User: Which surface of this DUF427 domain-containing protein from Aurantimonadaceae does the 69-residue minibinder cover?

Target: MSQTPAIRIEPEPRAVQILFHDAVIGSTKRALKLIEGSREPVYYIPREDVEMAFFQDSDRTTTCPHKGEARYWSISAEGYAAENAVWSYEQPKEAARAIAGHLAFYPDKVRIAVAEDR

Starting binder: SETYQLIPDEKKLNITFRHRYPNGKIKIRIEKFKSKKEIKEKIEEVKEIGRKEGFIVFSTNYGYLLQKQ

Modelled complex:
Amino acid sequence: MSQTPAIRIEPEPRAVQILFHDAVIGSTKRALKLIEGSREPVYYIPREDVEMAFFQDSDRTTTCPHKGEARYWSISAEGYAAENAVWSYEQPKEAARAIAGHLAFYPDKVRIAVAEDR
Amino acid sequence: SETYQLIPDEKKLNITFRHRYPNGKIKIRIEKFKSKKEIKEKIEEVKEIGRKEGFIVFSTNYGYLLQKQ
């Protein structure tokens, strides 16, 4: 049995909503939940299920040894802004290939809502 | 779409209700309670009413969201 922690990516069948202040900026029943070691799970939302009009391109990038290079967006809506609040691994490494085409959000910059019922 | 956000504050013993109407108008009210138990009871009451009226109930880090389909 391997003792090396692995990335697990699981479907989230419950509806997930992303809110920025009072704007619903994403809504999906096809979210993925990425679990890496003991870290809090991260929801990844299909790009087609977010409202990209709220997002502004960012020059920020970061690199994760296990997932690859992340690119970022800022959010602007309802008279508010949050810098670098959204990221995506557009060409993820093999261990994280399922999150290609998905966006993730910082929970201290948006509200992430998961339905109580399927 | 029409939503309600329920934001409990157990220290202040209140719930902030944020109602977003379909036209985008927002109304906010704060209701005070005598105890944490009353807050929990009110939240469950609102969830039950919301489900009967066609709202989906979501849990968040800061409380609850009800969204009409």

Advisor: Mostly strands and their adjoining loops. The binder's fourth strand pairs, backbone to backbone, with target Val114 and Glu116. Its side chains cover a largely nonpolar patch around target Ala15, Leu19 and Ala113, and reach the charged Asp22, Arg111 and Glu116. All structures and changes in binding here are predictions, not measurements.

User: Binder Phe58, on that fourth strand, rests against target Ala15, Gln17, Ala113, Val114 and Ala115. After Phe58Leu, does the binder bind more or less avidly?

Advisor: Less avidly, by prediction. No reliable bound structure emerges, so it is only an inference that leucine covers this patch less well than a broad ring.

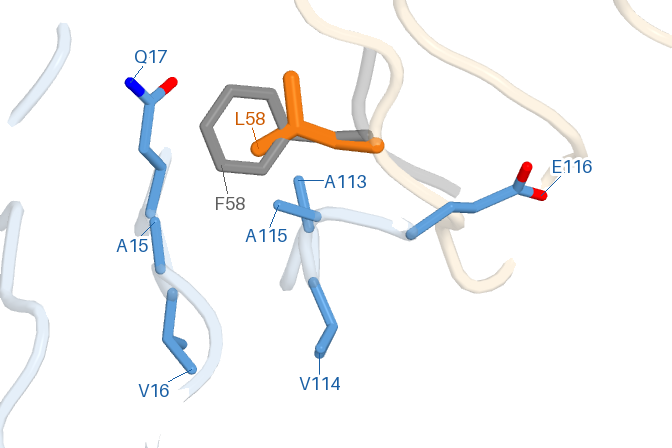
Phe58Leu, with the old side chain gray, the new one orange, and target residues, including Gln17 and Ala113, blue. Dashes in these pictures mark polar contacts in a single prediction; the discussion ignores those that don't recur across predictions.

User: Binder Ile7, on the first strand, makes no lasting target contact. Does Ile7Thr compromise recognition?

Advisor: No, predicted recognition improves, and this variant becomes the working design. Threonine just grazes target Arg111, and a small polar group may suit that charged neighbor better.

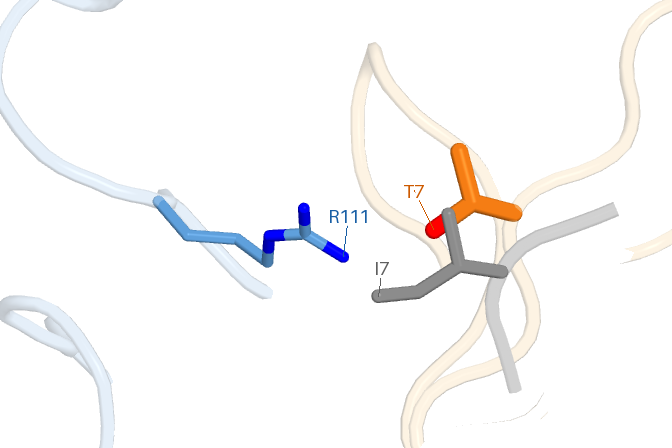
Ile7Thr beside target Arg111.

User: Gln69, at the binder's tail, has no stable partner on the target. Does Gln69Lys make a weaker binder?

Advisor: No, computed binding is about the same. Lysine finds no partner either, which probably explains why, and Gln69 stays.

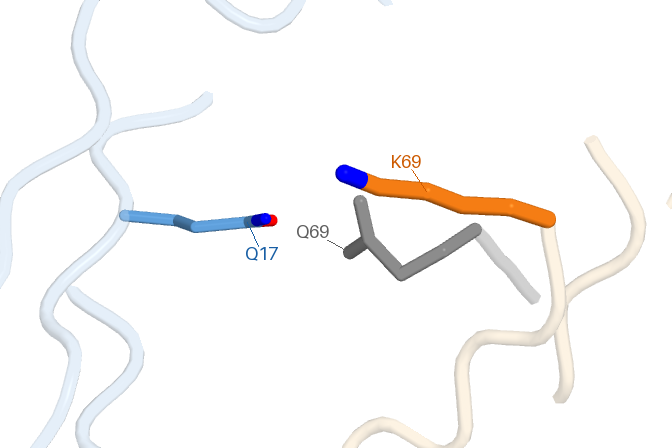
Gln69Lys with target Gln17.

User: Back at binder Phe58, over the target's alanine-rich patch, is binding more or less avid after Phe58Ile?

Advisor: Far less avid, the prediction suggests. The bound arrangement is uncertain, but a branched side chain may be a poor substitute for a flat ring.

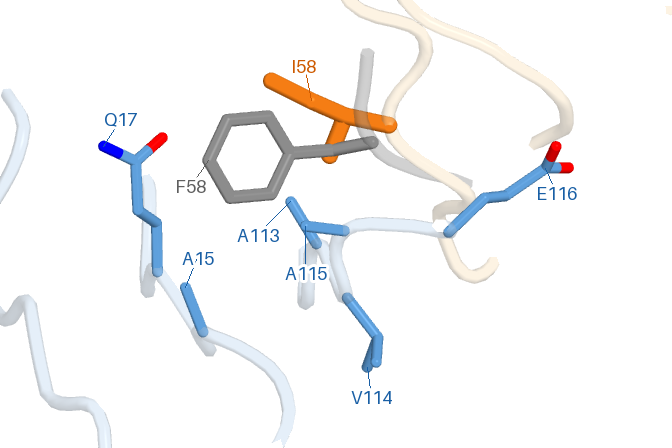
Phe58Ile with target Ala15, Gln17 and Ala113 to Glu116.

User: Binder Gln5, on the first strand, hydrogen-bonds to target Arg111. Does Gln5Ile compromise recognition?

Advisor: No, predicted recognition improves greatly, and the swap joins the working design. Isoleucine lies against Arg111, while binder Asn61 gains a backbone hydrogen bond with target Ile112. Packing along arginine's hydrocarbon stem may be worth more than an exposed hydrogen bond.

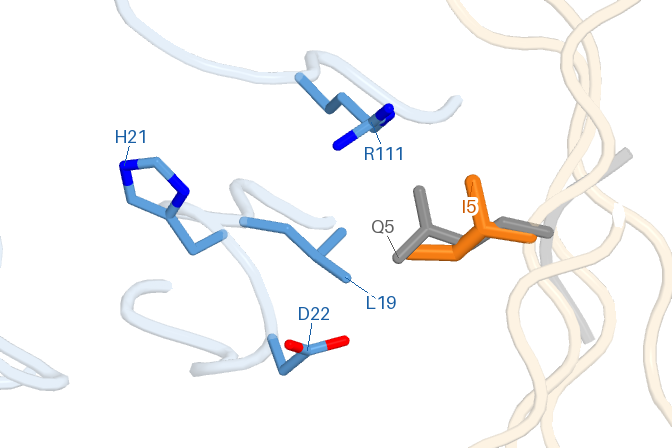
Gln5Ile with target Leu19, His21, Asp22 and Arg111.

User: Binder Ile28, on the third strand, has no persistent target contact. Does Ile28Thr weaken binding?

Advisor: No, binding is predicted to strengthen, so this swap is carried forward too. Threonine also stays clear of the target, and the contacts leave the gain unexplained.

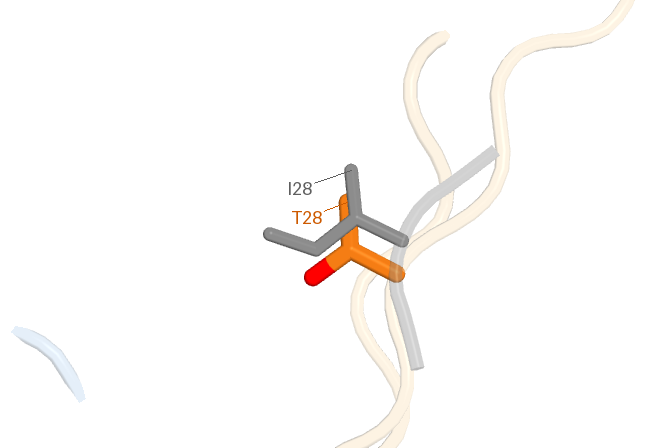
Ile28Thr, with no target residue close enough to draw.

User: Arg51, on the binder's helix, forms a salt bridge with target Glu116. After Arg51Phe, is binding more or less avid?

Advisor: Much less avid, as modelled. Phenylalanine meets target Arg118, and binder Ser59 settles against Glu116, but neither seems to repay the lost charge pair.

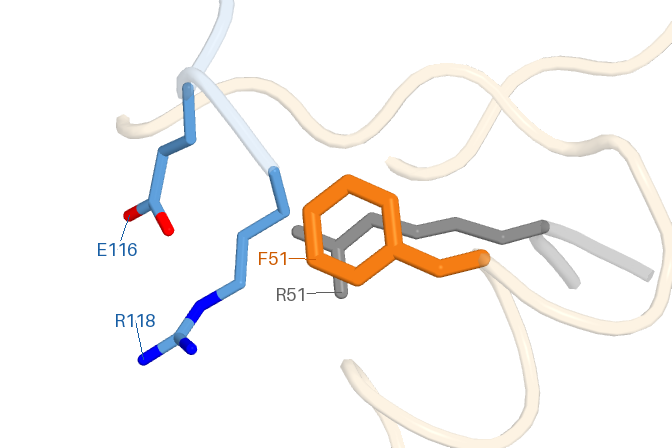
Arg51Phe with target Glu116 and Arg118.

User: Binder Ile26, on the third strand, leans on target Asp22. Does Ile26Lys compromise recognition?

Advisor: No, predicted recognition is essentially unaffected, and Ile26 stays. Lysine keeps the contact and adds salt bridges to target Asp22 and Glu78. The cost of drawing these charges out of water may cancel the benefit.

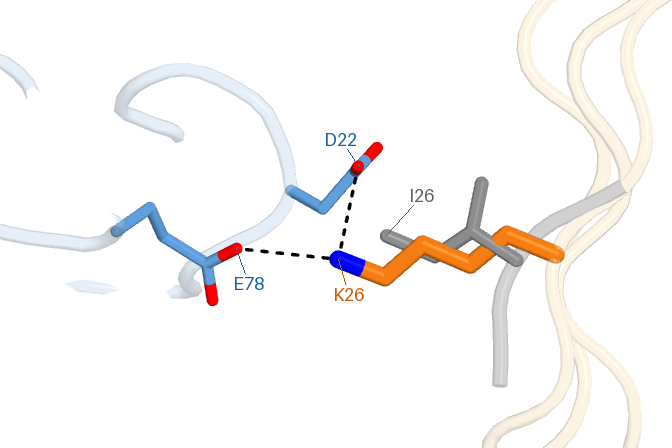
Ile26Lys with target Asp22 and Glu78.

User: Asn61, in a binder loop, hydrogen-bonds to the target backbone at Pro107, Val110 and Ile112, and touches Arg111. Does Asn61Glu make a weaker binder?

Advisor: Yes, a far weaker one is predicted. Glutamate only brushes Pro107 and Ile112. Binder Tyr62 loses its hold on target Pro107 and Arg111, although binder Thr60 now touches Arg111. The likely cause is that glutamate's longer side chain cannot donate hydrogen bonds as the amide does.

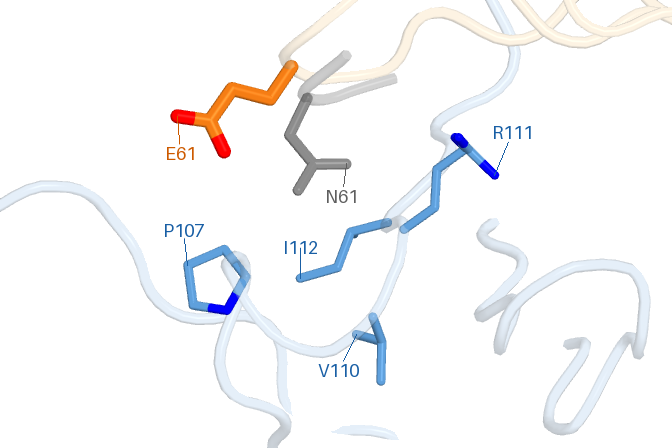
Asn61Glu with target Pro107 and Val110 to Ile112.

User: Binder Phe58 still covers the same patch in the current working design. Is binding more or less avid with Phe58Leu in this background?

Advisor: Again less avid, by prediction. Leucine reaches target Gln17 and Ala113 through Ala115 but misses Ala15, suggesting that it is too small to span the patch.

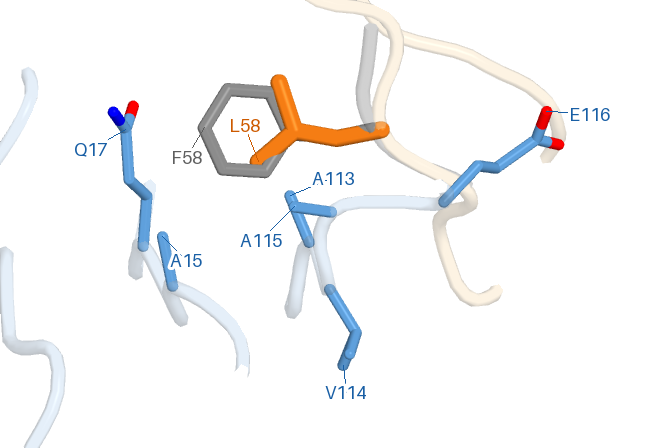
Phe58Leu with target Ala15, Gln17 and Ala113 to Glu116.

User: Binder Ile5 sits against target Arg111. Does Ile5Phe compromise recognition?

Advisor: Yes, predicted recognition suffers, so Ile5 remains. The ring touches target Leu19 as well as Arg111, but binder Ile26 loses contact with target Asp22. The extra bulk may nudge the binder out of position.

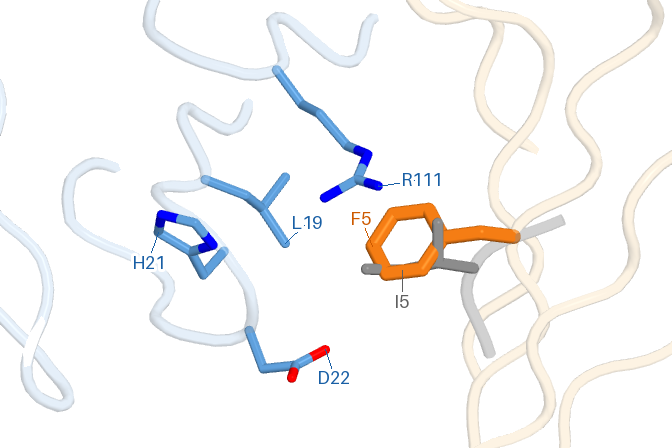
Ile5Phe with target Leu19, His21, Asp22 and Arg111.

User: Binder Leu65, on the fifth strand, contacts target Leu19. Does Leu65Ile weaken binding?

Advisor: Yes, computed binding falls sharply. Isoleucine still meets Leu19, but the backbone-to-backbone bond between binder Asn61 and target Ile112 disappears. Branching nearer the main chain perhaps disturbs the neighboring strand.

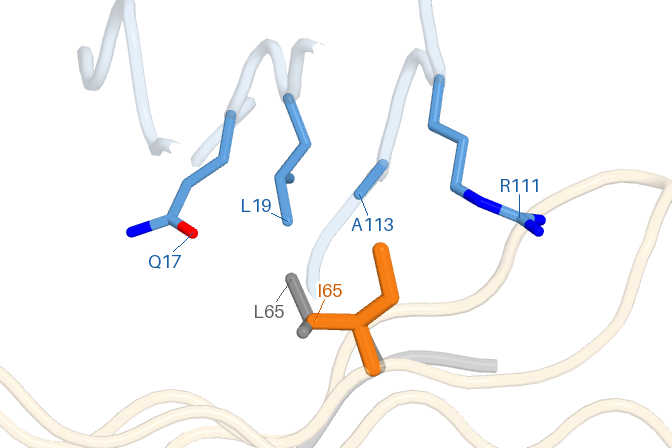
Leu65Ile with target Gln17, Leu19, Arg111 and Ala113.

User: Binder Phe58 lies across target Gln17 and the nearby alanines. After Phe58His, is binding more or less avid?

Advisor: Far less avid, as predicted. Histidine hydrogen-bonds to Gln17 and retains target Ala113 through Ala115, but loses Ala15. Binder Thr60 gains contact with target Arg111 and Ile112, while binder Lys47 no longer packs against target Glu116. A smaller, polar ring apparently suits this patch poorly.

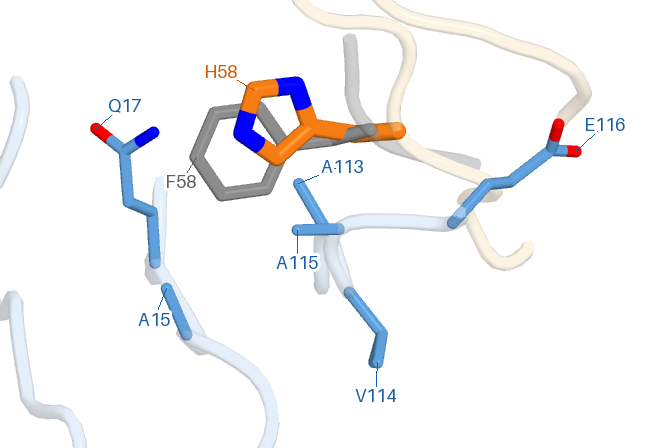
Phe58His with target Ala15, Gln17 and Ala113 to Glu116.

User: Lys47, on the binder's helix, lies against target Glu116 and forms a salt bridge with it. Does Lys47Thr compromise recognition?

Advisor: Yes, severely, in the prediction. Threonine makes no lasting target contact, presumably because it lacks both lysine's reach and its charge.

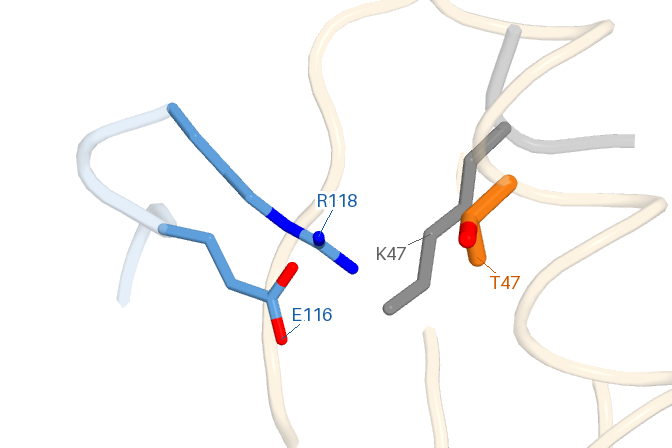
Lys47Thr with target Glu116 and Arg118.

User: Binder Thr60, on the fourth strand, rests on target Ala113. Does Thr60Ile make a weaker binder?

Advisor: Yes, a much weaker one is expected. The Ala113 contact survives, but binder Asn61 loses its hydrogen bonds to target Pro107 and Val110, and binder Ile26 leaves target Asp22. The larger side chain may displace the adjacent loop.

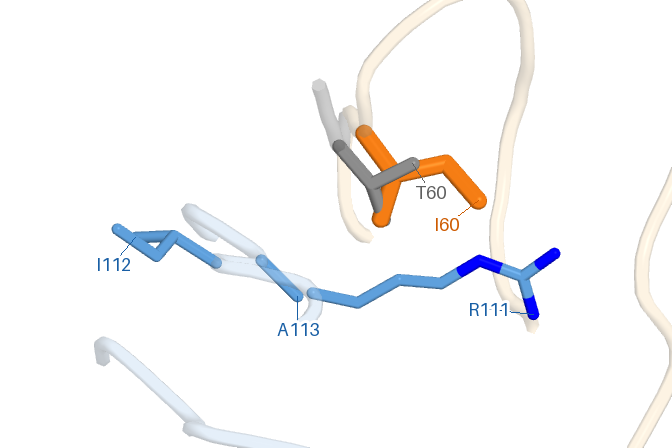
Thr60Ile with target Arg111, Ile112 and Ala113.

User: Binder Val57, on the same strand, touches target Glu116 and pairs with its backbone. After Val57Ile, is binding more or less avid?

Advisor: Apparently neither; predicted binding looks unchanged, and Val57 stays. Isoleucine preserves both interactions, which may be why it is tolerated, although binder Lys47 loses its packing against Glu116.

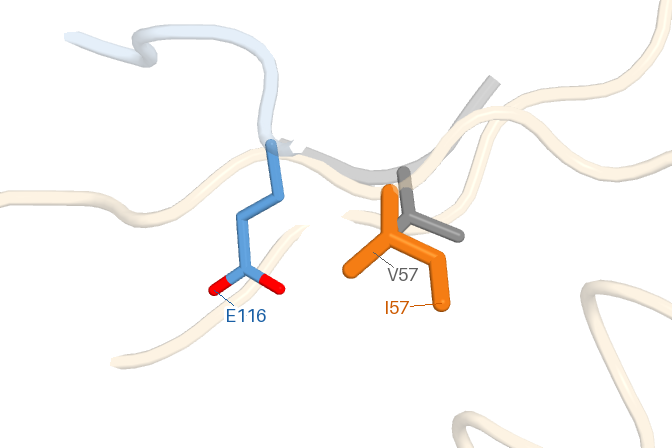
Val57Ile beside target Glu116.

User: Binder Ser59, also on that strand, pairs with the backbone of target Val114 and hydrogen-bonds to Glu116. Does Ser59Met compromise recognition?

Advisor: Yes, predicted recognition drops steeply. Methionine keeps the backbone pairing but merely rests against Glu116. Binder Asn61 loses hydrogen bonds to target Val110 and Ile112, and binder Thr60 takes over from Tyr62 against target Arg111. Both the missing hydroxyl and the added bulk probably contribute.

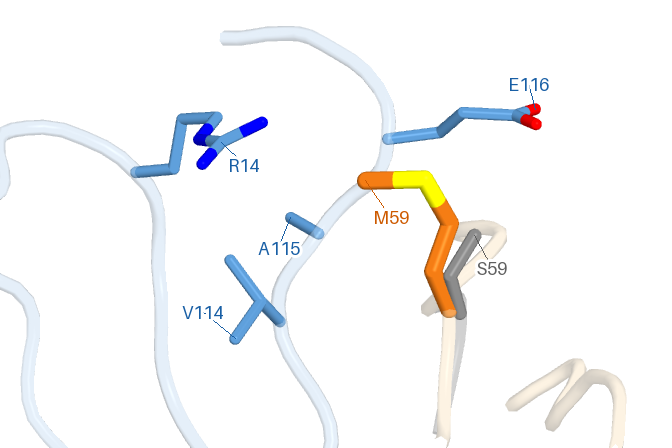
Ser59Met with target Arg14 and Val114 to Glu116.

User: Which design comes out best overall?

Advisor: The one carrying Gln5Ile/Ile7Thr/Ile28Thr: SETYILTPDEKKLNITFRHRYPNGKIKTRIEKFKSKKEIKEKIEEVKEIGRKEGFIVFSTNYGYLLQKQ

It is predicted to bind far better than the starting design. Its interface is modelled with confidence, and binder Thr7 now hydrogen-bonds to target Arg111.

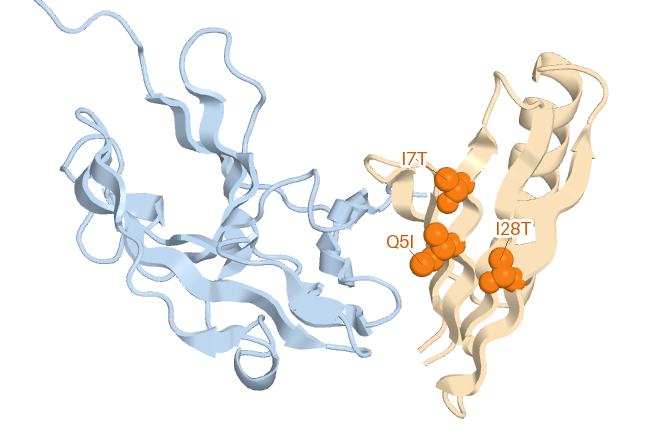
The final complex, with the target pale blue, the binder pale orange and the side chains changed from the start as orange spheres.

User: What does this target want from a binder?

Advisor: The predictions favor backbone pairing along target Ile112 to Glu116, with a broad nonpolar ring at binder position 58 covering the alanine-rich patch. Target Glu116 is best met by long, positive side chains at binder positions 47 and 51 and a small hydroxyl at 59. Near target Arg111, they favor a medium-sized hydrophobic residue at binder position 5, threonine at 7, and asparagine at 61 to bond with the target backbone. Threonine at 28 also helps, for no evident reason.

They argue against removing the charges around Glu116, replacing binder Phe58 with something smaller or more polar, or putting a bulky ring at position 5. Extra bulk at binder positions 59 and 60 and earlier branching at 65 are also disfavored: each keeps a local contact, yet costs binder Asn61 some of its hydrogen bonding to the target.